Side-chain swaps in a nanobody against a Cytophagales cytochrome c

The surface this nanobody covers is part helix and part loop. A helical stretch rich in small residues leaves backbone within reach, and the loops beside it offer hydrophobic side chains and more backbone, with an aspartate nearby. The target is a Cytophagales protein annotated as cytochrome c, mono- and diheme variants.

Target sequence: MKRVIQLSLVLALFISSFTFKTQDDKLKKSMDAGKGVYNGICMACHLGEGQGIPSVFPPLAKSDYLMKDTDRAIETLIKGLSGEVTVNGTKYNQVMPPTGLDDQDIADVLNYVMNSWGNKAEKMVTKAKVAEVRADLD

Starting nanobody: EVKLVESGGGLVQPGGSLRLSCAASGFTDGIIHMGWYRQTPGKQRDLVAMIKKDGTTYYGDSVKGRFTISRDNTKNTVYLQMNSLKPEDTAVYYCAALVEHEKLRLYWGQGTQVTVSS

All structures and outcomes here come from computed predictions and comparisons between them, with nothing measured. Each round compares one swap with the parent, the best design so far. Residues are numbered sequentially along each chain, without an antibody numbering scheme.

Round 1 tries Y58F in CDR2, where the tyrosine rests against the target's I53 and V56. The swap is expected to make little difference, so the parent stays. The phenylalanine keeps only V56, while the binder's Q44 picks up the target's G48. The hydroxyl appears dispensable.

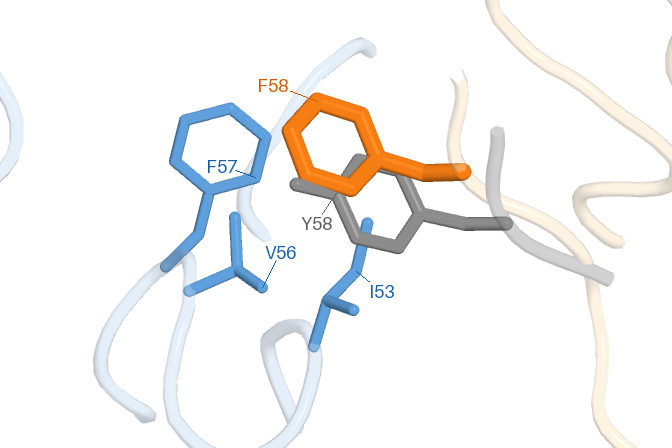
Y58F is shown with the old side chain in gray, the new one in orange, and target residues I53, V56 and F57 in blue. These views use one predicted model apiece and draw its polar contacts as dashes; a bond that most other predictions lack is treated as absent in the text.

Round 2 makes E102G in CDR3, removing a glutamate that has no steady contact with the target. This is expected to help, and the variant becomes the parent. The glycine only grazes the target's G100, and binder Q44 gains a contact with target G48. Those contacts explain little, but shedding a negative charge may suit this part of the surface.

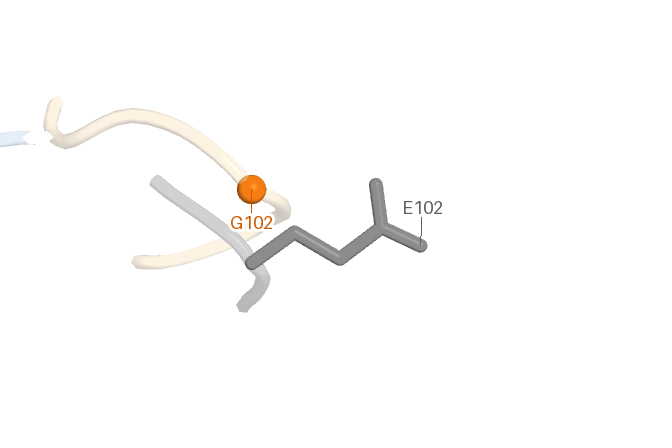
E102G is shown with no target residue close enough to be drawn.

Round 3 tests L104Y in CDR3. The leucine nestles against the target's I41, P97 and T99, and its backbone hydrogen-bonds to that of T99. The swap is expected to hurt badly, and leucine stays. No reliable binding pose emerges, so there are no new contacts to inspect. A long, rigid aromatic side chain probably fits poorly where a branched aliphatic one sat.

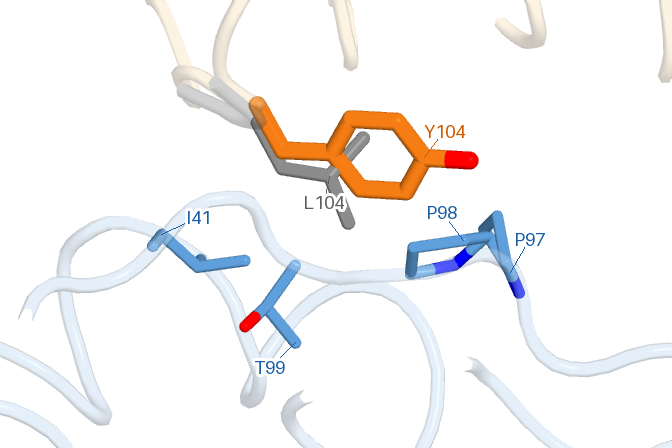
L104Y is laid onto the parent's pose beside target residues I41, P97, P98 and T99.

Round 4 moves to CDR1 with H33L, at a histidine that just brushes the target's C45. The change is expected to help a great deal and is carried forward. Leucine touches C45 just as lightly, so the contacts do not account for the gain. One possibility is that a nonpolar side chain is easier to shield from water here than a polar ring.

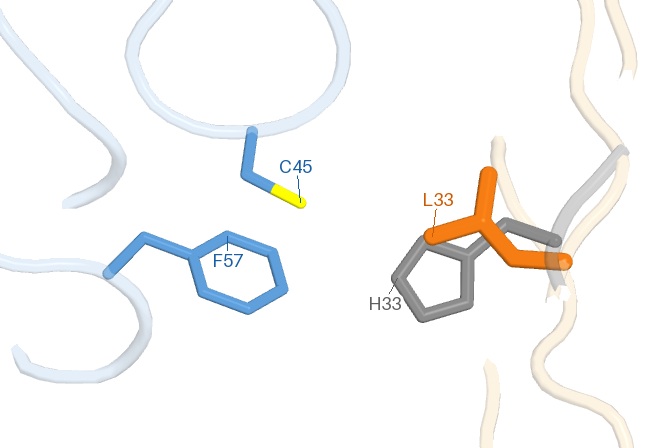
H33L appears with target residues C45 and F57.

Round 5 tries Y58L. In the current parent, the tyrosine lies against the target's V56 and F57 and hydrogen-bonds to its Q94. The predicted result is a tie, and tyrosine is kept. Leucine holds on to V56 and F57 but loses the hydrogen bond, while binder Q44 bonds to the backbone of target G48. The lost bond may be worth little, or the new one may offset it.

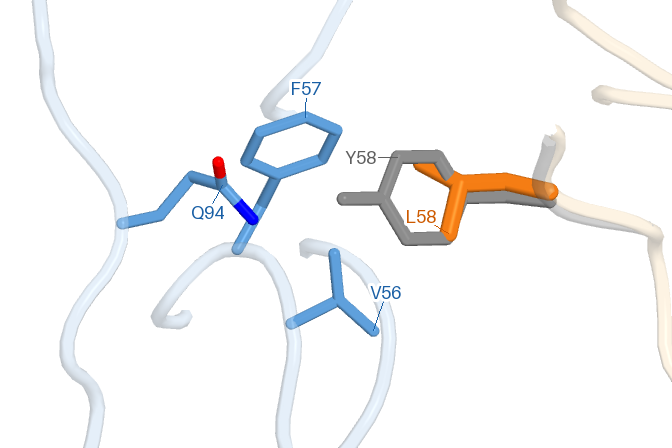
Y58L appears with target residues V56, F57 and Q94.

Round 6 makes L33A, shortening the leucine that lightly touches the target's C45. Expected to hurt severely, this swap is dropped. The variant cannot be placed on the target with confidence. Taken with the histidine result, this suggests that position 33 needs nonpolar bulk, perhaps to support the binder's neighboring loops.

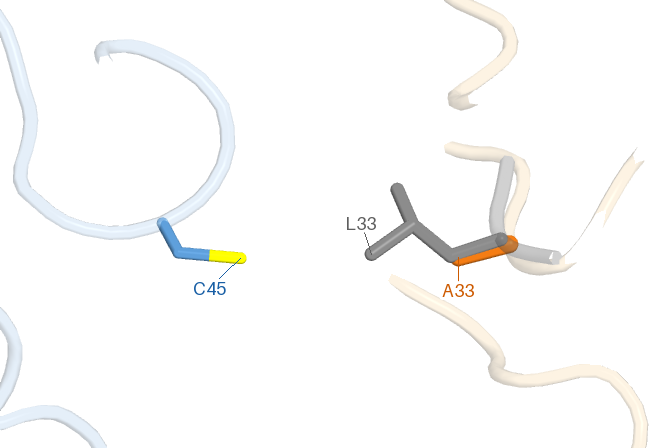
L33A is laid onto the parent's pose near target residue C45.

Round 7 tests R105T in CDR3, where the arginine skims the target's G40 and I41. The swap is expected to hurt, so arginine remains. Threonine makes the same faint contacts, which leaves the loss unexplained. Because it branches close to the backbone, it might favor a different loop shape.

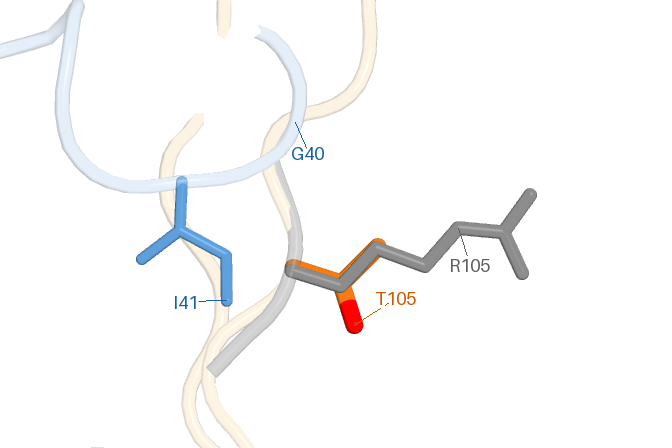
R105T is shown beside target residues G40 and I41.

Round 8 brings K103R, also in CDR3. The lysine lies along the target's G100 and L101 and forms a salt bridge with its D105. Arginine is expected to help, and it joins the parent. It keeps G100 and the salt bridge while giving up L101. Its broad guanidinium group may pair with the aspartate in a better geometry than lysine's amine can.

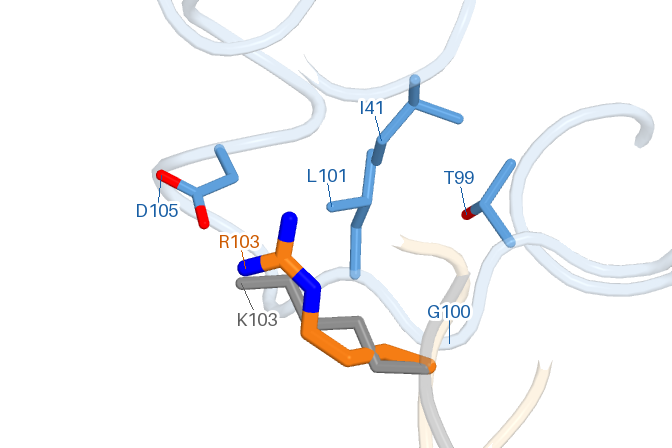
K103R is shown with target residues I41, T99, G100, L101 and D105.

Round 9 tries L106K. This CDR3 leucine covers G40 and A44 on the target's helix and shares a backbone hydrogen bond with G40. The swap is expected to hurt heavily and is set aside. The prediction settles on no dependable pose. Glycine and alanine have no side-chain groups to balance a charge, so burying lysine against them is probably costly.

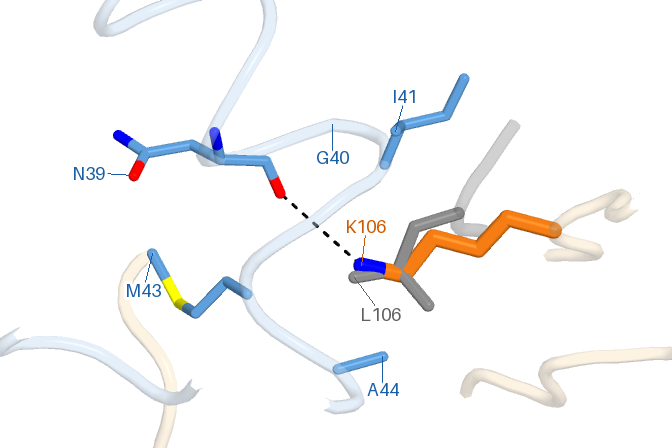
L106K is laid onto the parent's pose by target residues N39, G40, I41, M43 and A44.

Round 10 makes M50W in CDR2, where the methionine leans on the target's F57. Tryptophan is expected to hurt a great deal, and the parent stands. The new ring reaches the target's I53 and V56 as well as F57, but other contacts shift. Binder Y58 gains target I53 while losing F57 and its bond to Q94, and binder L98 loses target I41. The ring likely crowds the interface, gaining contacts at the expense of the overall fit.

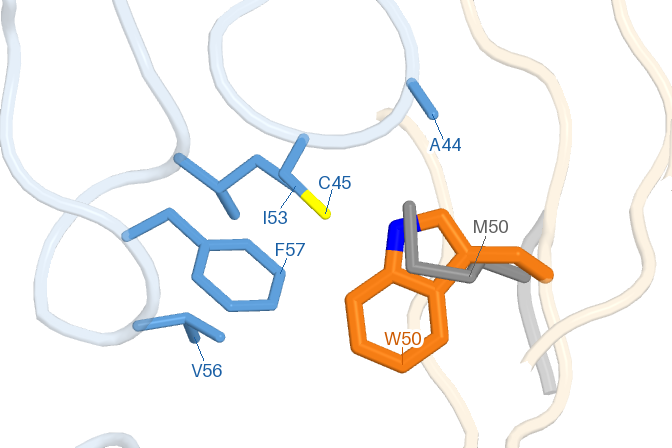
M50W appears among target residues A44, C45, I53, V56 and F57.

Round 11 tests G102R, at the glycine that grazes the target's G100. No real change is expected, so glycine stays. Arginine makes the same marginal contact. Since such different residues do equally well, the earlier gain probably owes more to removing glutamate than to glycine's flexibility, which would fit with the target's acidic D105 lying near this loop.

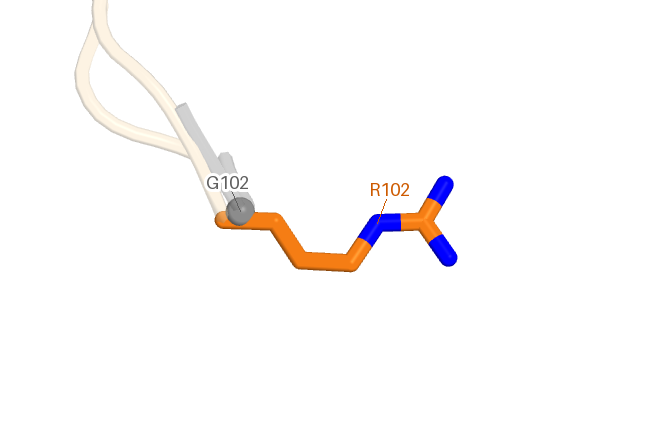
G102R is shown with no target residue near enough to be drawn.

Round 12 tries Y58H, replacing the tyrosine that contacts the target's V56 and F57 and bonds to its Q94. The swap is expected to be neutral and is not kept. Histidine retains only V56, and binder Q44 gains a hydrogen bond to the backbone of target G48. Every residue tried at position 58 reaches V56, which may be all that is needed there.

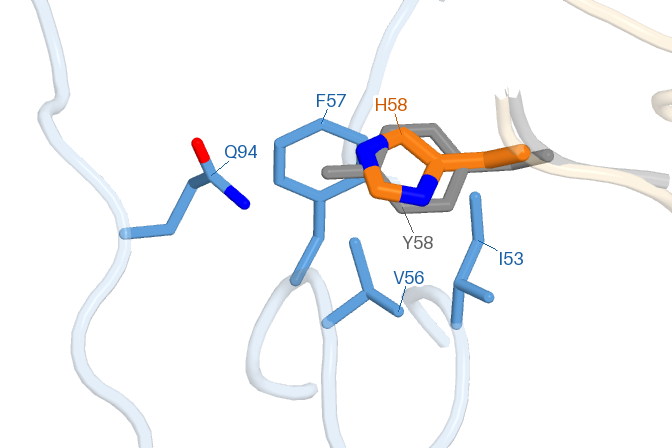
Y58H appears with target residues I53, V56, F57 and Q94.

Round 13 makes L106W, at the leucine that sits over the target's G40 and A44 and bonds to the G40 backbone. This is expected to hurt sharply, and leucine is retained. The modelled complex is too uncertain to supply contacts. Tryptophan is hydrophobic but much larger, so together with lysine it suggests that both size and nonpolar character matter against this helix.

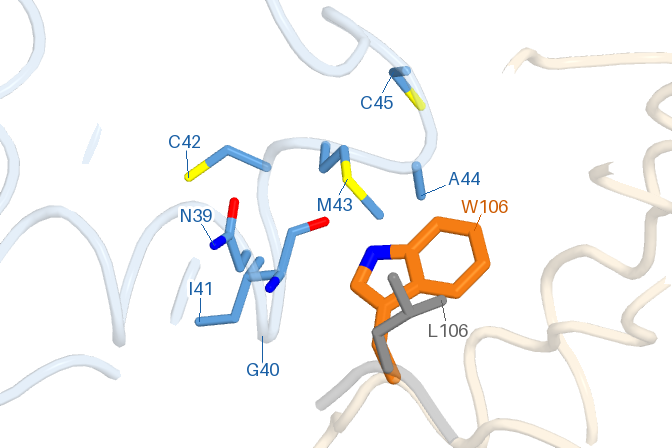
L106W is laid onto the parent's pose along target residues N39 through C45.

Round 14 tests M50I, at the methionine resting on the target's F57. It is expected neither to help nor to hurt, and methionine stays. Isoleucine makes only glancing contact with the target's A44, I53 and F57. This position apparently tolerates looser packing much better than extra bulk.

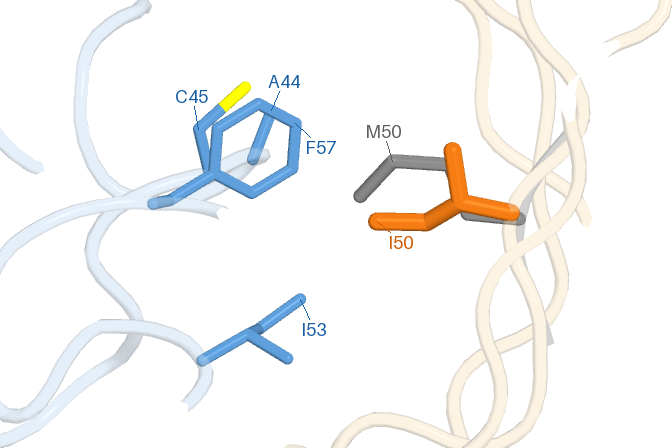
M50I is shown with target residues A44, C45, I53 and F57.

Round 15 tries L104T. The parent's leucine presses against the target's I41 and T99 and pairs with the T99 backbone. Threonine is expected to hurt greatly and is rejected. No trustworthy pose is found. Smaller and more polar, it probably underfills a spot that tyrosine overfills.

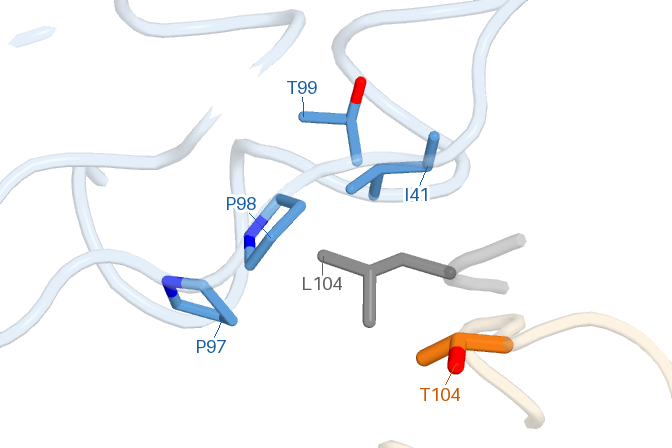
L104T is laid onto the parent's pose beside target residues I41, P97, P98 and T99.

The best design of the series is H33L+E102G+K103R, which has a confidently modelled interface and is predicted to be far better than the start.

Final sequence: EVKLVESGGGLVQPGGSLRLSCAASGFTDGIILMGWYRQTPGKQRDLVAMIKKDGTTYYGDSVKGRFTISRDNTKNTVYLQMNSLKPEDTAVYYCAALVEHGRLRLYWGQGTQVTVSS

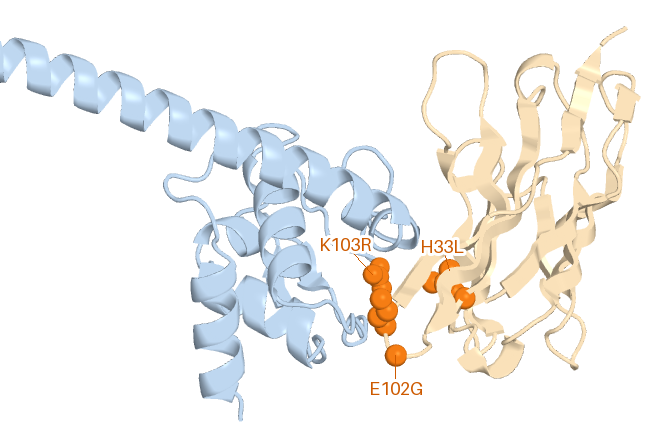
The whole final complex is shown with the target in pale blue, the binder in pale orange, and side chains that differ from the start as orange spheres.

Against this target, the predictions favor a CDR3 with leucines at 104 and 106, each combining hydrophobic packing with a backbone hydrogen bond, to the target's T99 and G40 respectively. Around them, they prefer arginine at 103 facing the target's D105, arginine over threonine at 105, and glycine or arginine over glutamate at 102. In CDR1 they strongly favor leucine at 33, despite its slight contact.

CDR2 is more forgiving, with methionine or isoleucine serving at 50, and tyrosine, phenylalanine, leucine or histidine at 58. Other modelled contacts come from positions that are never varied. Binder Y37 and K52 hydrogen-bond to the target's A44 backbone and Q94, and binder Q44, L98 and W108 meet the target's G48, I41 and M43, respectively. The binder's L47 lies against the target's own L47 and I53.

What the predictions disfavor most is tyrosine or threonine at 104, lysine or tryptophan at 106, alanine or histidine at 33, and tryptophan at 50. At each of these binder positions, they favor a medium-sized nonpolar side chain.